The target is a NadR/Ttd14 AAA domain-containing protein: MKKMATRPGPRIALVGPCVSGKSTLALALQAAGYNARPVSQEHSYVPYMWQRITRPDILIYLDVDYDQAKARRPHIDWGPERLAEQAQRLVHARAHCDLYLDTSGLDADEVRQRVLLFLRAFLGEDGPSDPVDD

The starting binder is a nanobody, numbered sequentially along its chain: QWQLVESGGGLVQAGGSLRLSCTASGFTFSPDLMGWYRQTAGNEREWVAFININGVPVVADSVKGRFTISRDNAKNTVYLQMNSLKPEDTAVYYCAARNKSYGIRPHWGQGTPVTVSS

Structure prediction before any mutation:
């Protein structure tokens, strides 16, 4: 079995409350060649989990308010208090993020465009990674 | 020894202009990236603009067409020319600079307040 060698790009962690669009954005950034992954910090009682476990080079915080979360997923069975609880678990990540983006009022394409613009400026030629064939 | 010194902030009327500057010192080499963030009261820092060592700028959509970033590598200084200012541009503006030899995350200045009145 041949080993595929890659040159990994900077590690990008995406954090934010539920329904902030982390997974959708992660897929879009991966399609553009970035080493991006969502991190479930909103479910952790360890405030530094994103830092200690993931050790990212770049932290991006995607925020959302309750009205937008409900519009995105009308069948959610939780209220604004759940988002407030998640925000408390995210306080450390918010204080240390390299990009904060409130996604309320933005569709997925607008979020993607703003994040890509930032990453291209921040990382330049070192951003997207290409697999090294063979 | 790493210092970022911002200047040029102040009070200006809507529609007016300001030019911010920031000088980086204590680096052996010129920063490969310089730029600006801003923070309004009660909100997180918002990215405004970056410029690389070759002078290639990128600005955020919220200020595109109104703000221009430039740099002088001989002085290790970045400038933010802010035109057509609006009250929503009121914020503390933070200079950011980085040399990749010390990591990809930038070093931050102390900030310079900008107030845009109606």
């Amino acid at each position: 079995m041949k080993k595929m060698a890659t040159r990994p790009g900077p590690r990008i962690a995406l954090v934010g409350p539920c329904v902030s669009g982390k997974s959708t954005l992660a897929l879009a950034l991966q399609a553009a060649g970035y080493n991006a992954r969502p991190v479930s910090q909103e479910h952790s009682y360890v405030p530094y989990m994103w830092q200690r476990i993931t050790r990212p080079d770049i932290l991006i915080y995607l925020d959302v308010d309750y009205d937008q979360a409900k519009a995105r997923r009308p069948h959610i069975d939780w209220g604004p208090e759940r988002l407030a609880e998640q925000a408390q678990r995210l306080v450390h990540a918010r204080a240390h993020c390299d990009l904060y983006l409130d996604t309320s009022g933005l569709d997925a394409d607008e979020v993607r465009q703003r994040v890509l613009l930032f990453l291209r400026a921040f990382l330049g030629e070192d951003g997207p990674s290409d697999p090294v064939d063979d | 020894q790493w210092q970022l010194v911002e200047s040029g902030g102040g009070l200006v009327q809507a529609g007016g202009s300001l030019r911010l500057s920031c000088t980086a010192s204590g680096f052996t080499f010129s920063p490969d990236l310089m730029g600006w963030y801003r923070q309004t009261a009660g909100n997180e820092r918002e990215w405004v603009a970056f410029i690389n060592i070759n002078g290639v700028p990128v600005v955020a959509d919220s200020v595109k067409g109104r703000f221009t970033i430039s740099r002088d590598n001989a002085k290790n200084t970045v400038y933010l020319q802010m035109n057509s200012l609006k009250p929503e541009d009121t914020a503390v503006y933070y200079c950011a600079a980085r040399n990749k030899s010390y990591g990809i995350r930038p070093h931050w200045g102390q900030g310079t307040p900008v107030t845009v009145s109606s």

All structures here are modeled, and every effect on binding is a prediction drawn from them, not a measurement.

## Step 1: Val58 and Ile104

The binder's Val58, in CDR2, rests against the target's Leu117 and Ala121, while its Ile104, in CDR3, touches target Pro10, Asp57 and Leu123. Suppose lysine stands in place of Val58 and leucine in place of Ile104. Does this make a poorer binder?

No, a better one is predicted, and it becomes the running best. Lys58 keeps both of valine's partners, probably through the hydrocarbon stretch of its side chain. Leu104 keeps target Pro10 and Asp57 but loses Leu123. These contacts don't explain the gain, and neither mutation can take sole credit.

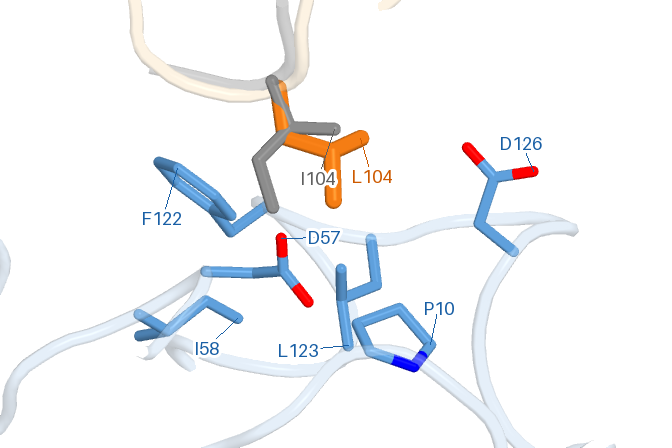
Leucine (orange) in place of Ile104 (gray), with target residues including Pro10, Asp57 and Leu123 in blue. Throughout, dashed lines are the polar contacts of just the one model drawn; the text counts only contacts that most of the models share.

## Step 2: Phe50 and Arg105

In CDR2, Phe50 lies against Phe118, Ala121 and Phe122 on a target helix. In CDR3, Arg105 hydrogen-bonds to the backbone of target Asp57 and forms a salt bridge with target Asp98. Does binding survive intact with methionine in place of Phe50 and leucine in place of Arg105?

No, predicted binding weakens sharply, and the binder has no reliable placement. Losing the aromatic ring, the positive charge or both could be responsible.

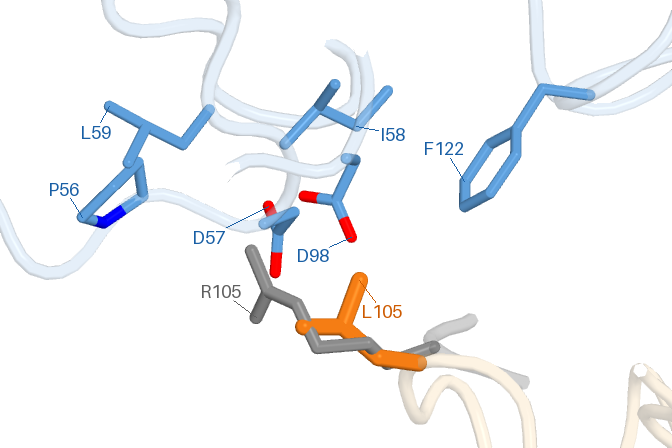
Leucine in place of Arg105, overlaid on the earlier pose near target Asp57 and Asp98.

## Step 3: Leu33 and Lys100

Leu33 in CDR1 touches the target's Phe122, and Lys100 in CDR3 pairs with the target's Asp126. Is binding lower or higher with tyrosine in place of Leu33 and glutamine in place of Lys100?

Much lower, by prediction, and the binder sits differently. Tyr33 hydrogen-bonds to the backbone of target Cys97, Asp98 and Leu99, while Gln100 leans on that same Leu99. The new contacts apparently cannot make up for the original arrangement.

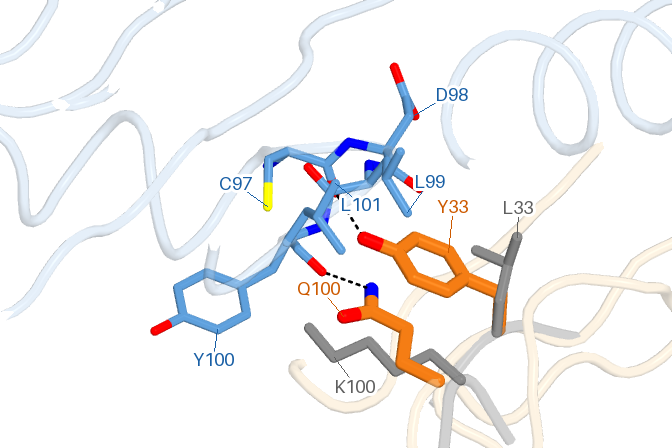
Tyrosine in place of Leu33 and glutamine in place of Lys100 near target Cys97, Asp98 and Leu99, with the old binder overlaid on the new pose.

## Step 4: Phe50 and Arg105 again

Suppose the binder has methionine in place of Phe50, which meets the target helix, and asparagine in place of Arg105, which holds target Asp57 and Asp98. Would it bind more poorly?

Yes, far more poorly in the prediction, which yields no trustworthy pose. Polar asparagine rescues this pairing no more than leucine does, perhaps because both lack arginine's reach and charge, though the shared methionine may also contribute.

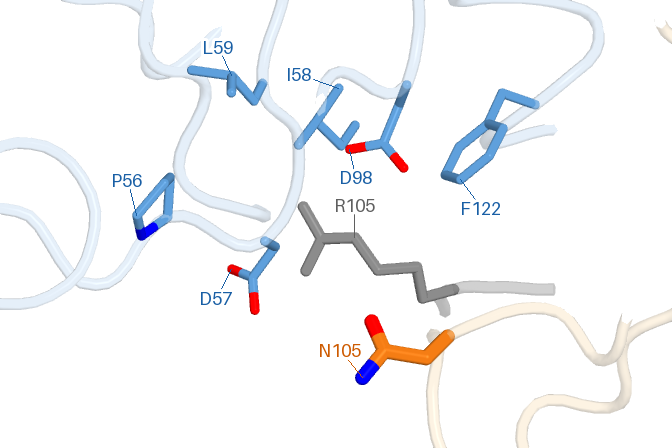
Asparagine in place of Arg105, overlaid on the earlier pose beside target Asp57 and Asp98.

## Step 5: Lys58 and Arg105

The binder's Lys58 touches target Leu117 and Ala121, and its Arg105 engages target Asp57 and Asp98. Does binding hold up with phenylalanine in place of Lys58 and asparagine in place of Arg105?

No, computed binding falls steeply, and the pose shifts. Phe58 meets target Leu117 and Phe118, while Asn105 finds no lasting partner. The binder's Tyr37 moves its hydrogen bond from the backbone of target Asp98 to that of Cys97, its Trp47 trades target Leu117 for Leu99, and its Asn52 bonds to the backbone of target Ala121. Added bulk in one place and a lost anchor in another may let the binder slide.

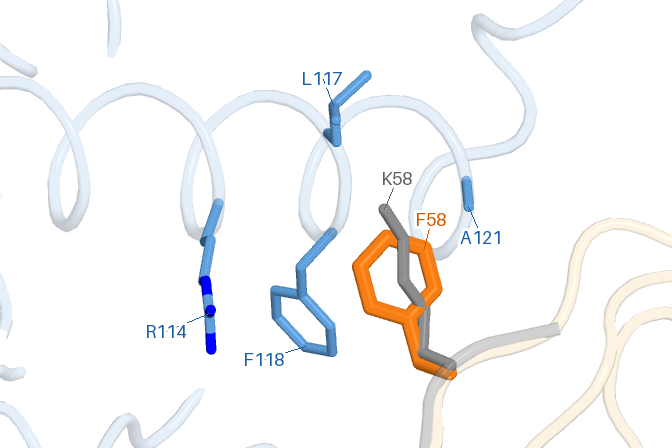
Phenylalanine in place of Lys58 near target Leu117 and Phe118, with the old binder overlaid on the new pose.

## Step 6: Arg98 and Leu104

In CDR3, Arg98 hydrogen-bonds to the backbone of target Phe122, and Leu104 touches target Pro10 and Asp57. Is binding lower or higher with histidine in place of Arg98 and alanine in place of Leu104?

It is predicted to be far lower, with no dependable pose. Both side chains get shorter, so histidine may fall short of the target backbone and alanine may leave a gap.

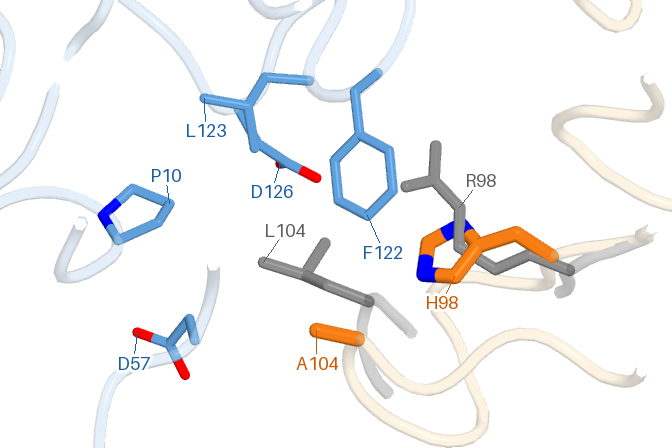
Histidine in place of Arg98 and alanine in place of Leu104, overlaid on the earlier pose near target Pro10, Asp57 and Phe122.

## Step 7: Leu33 and Pro106

The binder's Leu33 and its CDR3 residue Pro106 both press against target Phe122. Suppose it carries arginine in place of Leu33 and glutamate in place of Pro106. Is it a poorer binder?

Yes, a much poorer one is expected, and its position on the target is uncertain. The likely trouble is that two charged groups replace nonpolar ones around an aromatic ring, where shedding their water would be costly.

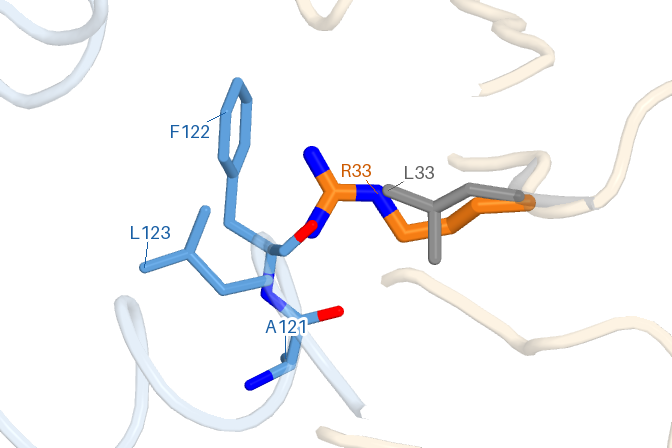
Arginine in place of Leu33, overlaid on the earlier pose near target Ala121, Phe122 and Leu123.

## Step 8: Val59

Val59 in CDR2 only grazes the target's Leu117. Does binding survive intact with tryptophan in place of Val59?

Yes, predicted binding is about the same, and the mutation is not carried forward. Trp59 also just brushes that leucine, suggesting that the extra bulk stays largely outside the interface. Elsewhere, the binder's Leu104 picks up target Leu123, while its Asp61 loses a salt bridge to target Arg114.

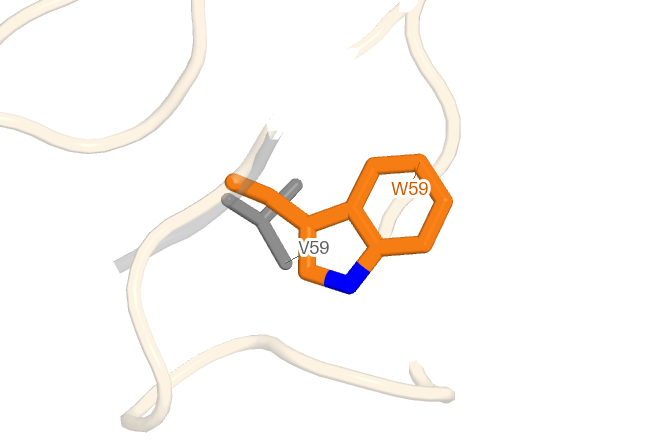
Tryptophan in place of Val59, with no target residue close enough to be drawn.

## Step 9: Leu33 and Phe50

Together, the binder's Leu33 and Phe50 cover target Phe118, Ala121 and Phe122. Does binding go down or up with isoleucine in place of Leu33 and leucine in place of Phe50?

Far down, according to the prediction, and no convincing pose emerges. Both replacements are hydrophobic, so this patch seems to need a particular size and shape as well as a greasy surface.

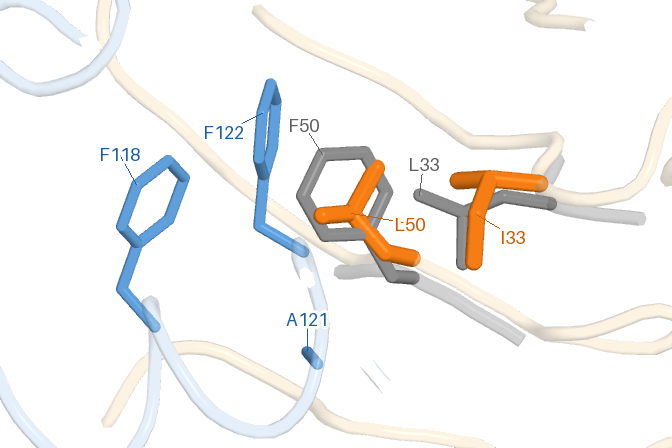
Isoleucine in place of Leu33 and leucine in place of Phe50, with target Phe118, Ala121 and Phe122.

## Step 10: Leu33 and Phe50 again

Suppose the binder faces that same target patch with isoleucine in place of both Leu33 and Phe50. Would it be a poorer binder?

Yes, it is predicted to be far poorer, again without a settled pose. Isoleucine branches close to the backbone and cannot mimic a flat ring. Still, both steps share Ile33, so the loss cannot be pinned on position 50 alone.

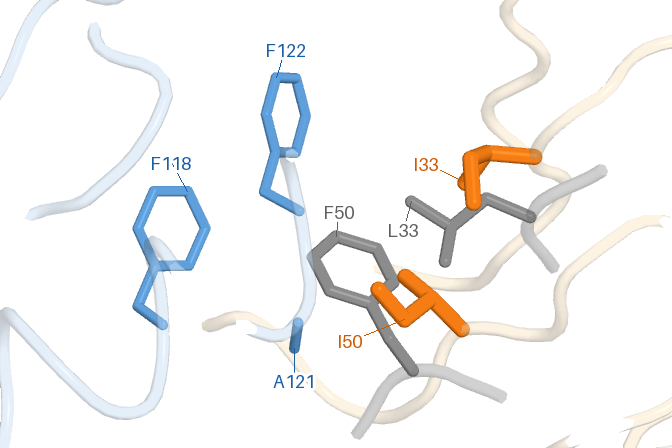
Isoleucine in place of both Leu33 and Phe50, with target Phe118, Ala121 and Phe122.

## Step 11: Arg105

The binder's Arg105 reaches the backbone of target Asp57 and the side chain of target Asp98. Does binding stay intact with aspartate in place of Arg105?

No, modeled binding weakens greatly, and the binder cannot be placed with confidence. A short, negative side chain probably forfeits both interactions and is repelled by the two target aspartates.

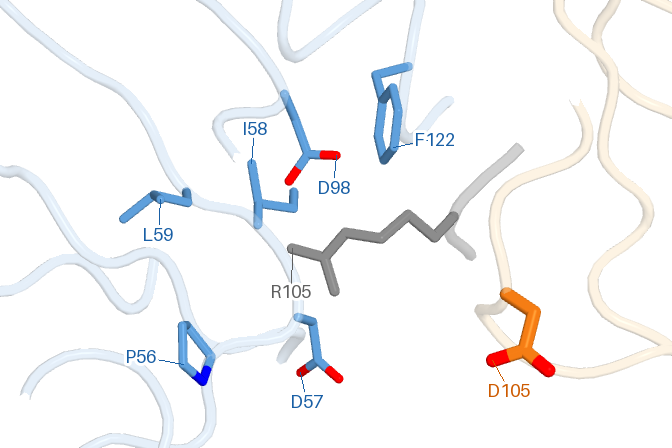
Aspartate in place of Arg105, overlaid on the earlier pose near target Asp57 and Asp98.

## Step 12: Leu104

The binder's Leu104 sits against target Pro10 and Asp57. Is binding lower or higher with valine in place of Leu104?

Lower in the prediction, a clear drop though not a drastic one. Val104 touches the same partners, so the contacts alone don't explain it. The shorter side chain may fill the space less snugly.

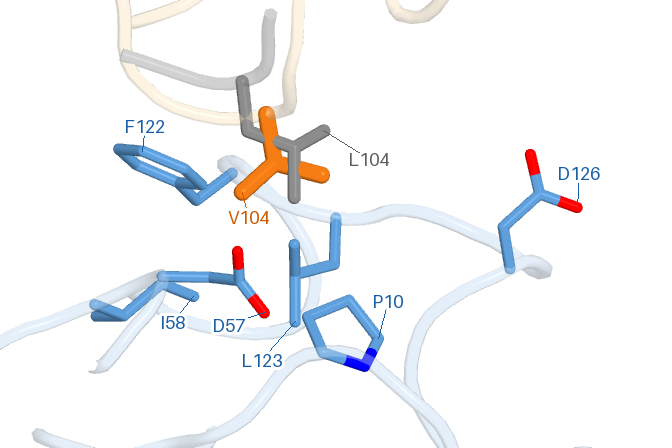
Valine in place of Leu104, with target Pro10, Asp57, Phe122 and Leu123.

## Step 13: Lys58 and Lys100

The binder's Lys58 lies along target Leu117 and Ala121, and its Lys100 forms a salt bridge with target Asp126. Suppose threonine stands in place of Lys58 and arginine in place of Lys100. Is the result a poorer binder?

Yes, a far poorer one by computation, with no reliable pose. Arginine preserves the charge, so either its different shape fits badly or the small, polar threonine serves the target helix poorly. Both may be true.

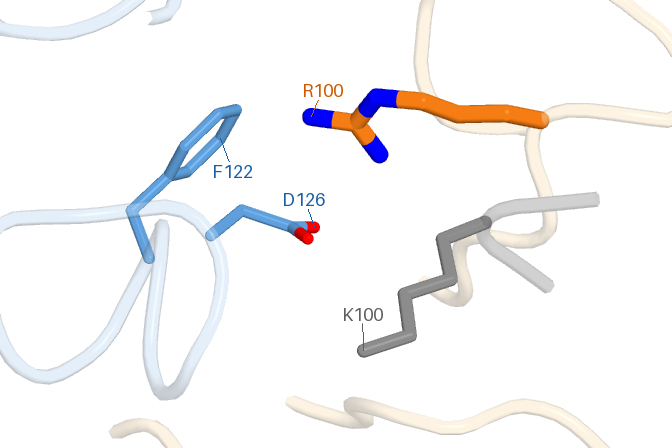
Arginine in place of Lys100, overlaid on the earlier pose near target Phe122 and Asp126.

## Step 14: Lys100

Does binding survive intact with tyrosine in place of Lys100, the binder's partner for target Asp126?

No, predicted binding drops sharply, and the pose is left in doubt. This mutation comes alone, so position 100 itself matters. The lost salt bridge is a plausible cause, although the bulky ring may also fit poorly.

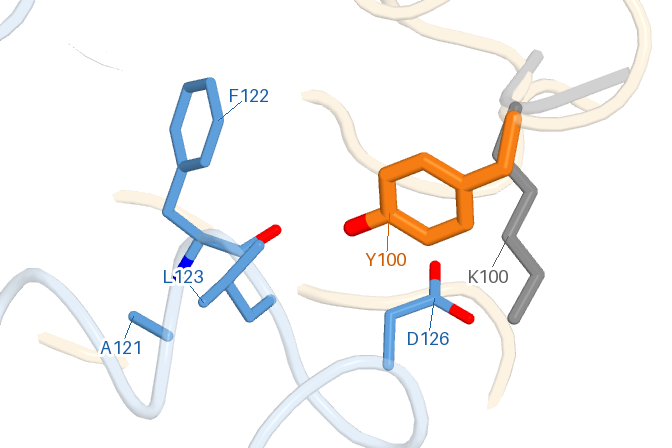
Tyrosine in place of Lys100, overlaid on the earlier pose near target Phe122, Leu123 and Asp126.

## Step 15: Arg105 again

Is binding lower or higher when the only mutation is asparagine in place of Arg105, the binder's link to target Asp57 and Asp98?

Much lower, the prediction says. Asn105 hardly reaches either aspartate, and a gained packing contact between binder Lys100 and target Asp126 does not compensate. Asparagine is probably too short, and it is uncharged. This mutation could by itself account for the losses in steps 4 and 5.

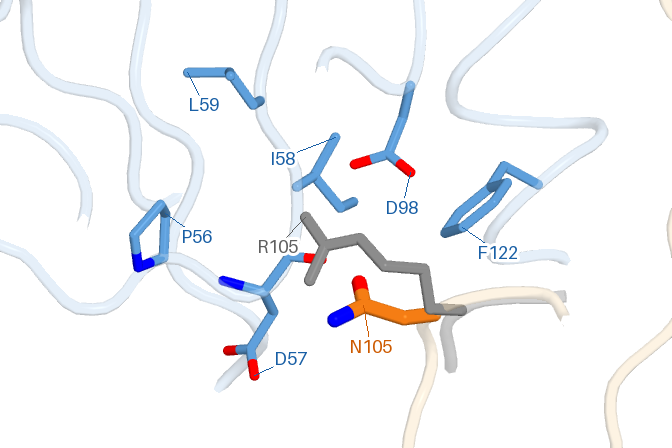
Asparagine in place of Arg105, with target Asp57, Asp98 and Phe122.

## Step 16: Pro106

The binder's Pro106 touches target Phe122. Suppose leucine stands in place of Pro106. Would the nanobody become a poorer binder?

No, a better one is predicted, and it becomes the running best. Leu106 keeps the contact with target Phe122, and the binder's Leu104 now reaches target Phe122 and Leu123 too. Removing proline's rigid ring may let CDR3 settle more closely on the helix. The gain comes even though binder Arg105 loses its salt bridge to target Asp98.

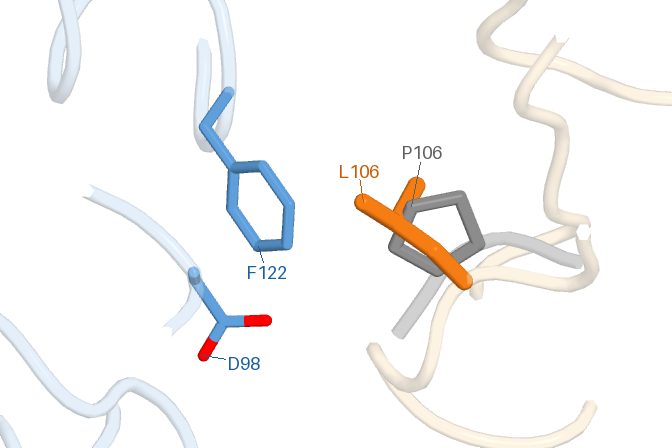
Leucine in place of Pro106, with target Asp98 and Phe122.

## Step 17: Arg98 and Leu104 again

In the new running best, Arg98 bonds to the backbone of target Phe122, and Leu104 nestles among target Pro10, Asp57, Phe122 and Leu123. Does binding hold up with threonine in place of Arg98 and glutamate in place of Leu104?

No, it is predicted to weaken severely, leaving no credible pose. Threonine is probably too short for the hydrogen bond, and glutamate would bring a negative charge into a mostly nonpolar site beside an aspartate. Their shares of the loss cannot be separated.

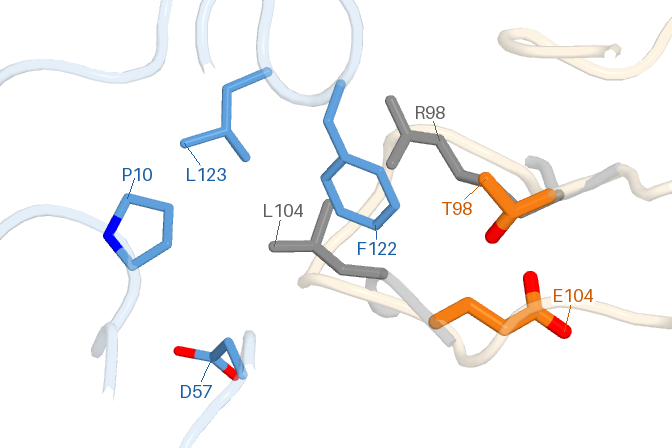
Threonine in place of Arg98 and glutamate in place of Leu104, overlaid on the earlier pose near target Pro10, Asp57, Phe122 and Leu123.

## The design and its target

The best design overall comes from step 16, with lysine in place of Val58, leucine in place of Ile104 and leucine in place of Pro106: QWQLVESGGGLVQAGGSLRLSCTASGFTFSPDLMGWYRQTAGNEREWVAFININGVPKVADSVKGRFTISRDNAKNTVYLQMNSLKPEDTAVYYCAARNKSYGLRLHWGQGTPVTVSS

It is predicted to bind far better than the starting nanobody, with moderate confidence in the modeled interface.

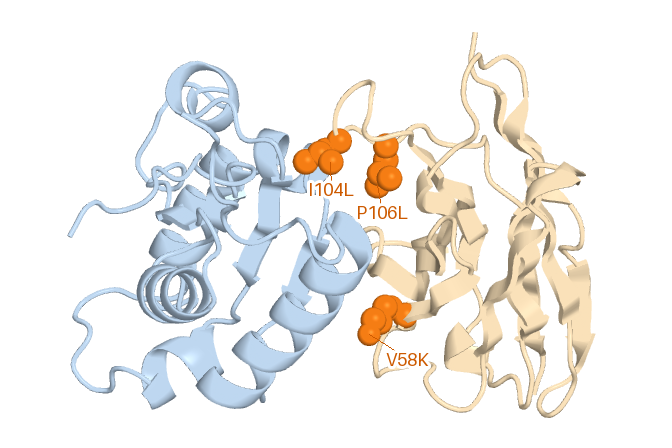
The final complex, with the target in pale blue, the binder in pale orange and the mutated side chains as orange spheres.

The predictions favor a binder that covers the target helix from Leu117 to Leu123, especially Phe122, with well-fitted nonpolar side chains. In the binder, leucine does better than proline at 106 and better than valine at 104. Its Leu33, Trp47, Phe50 and Lys58 complete that surface, although Trp47 is never varied and the others change only in pairs. Position 59 tolerates tryptophan without benefit.

Around this core, the predictions favor long, positive side chains in CDR3: Lys100 for target Asp126, Arg105 near target Asp57 and Asp98 and, on evidence from paired mutations, Arg98 for the backbone of target Phe122. Arg105 is not among the final model's main contacts, yet every variant replacing it, all made before Leu106, fares far worse. The framework adds contacts that no step tests directly, with Tyr37 bonding to the backbone of target Asp98, Glu44 pairing with target Arg94 and Asp61 with target Arg114.

The predictions argue against shortening or neutralizing those positive side chains, putting acids near the target's aspartates, or swapping the nonpolar side chains around its Phe122 for charged ones. On that helix, even mild-looking hydrophobic swaps, made together at binder positions 33 and 50, carry a large predicted cost.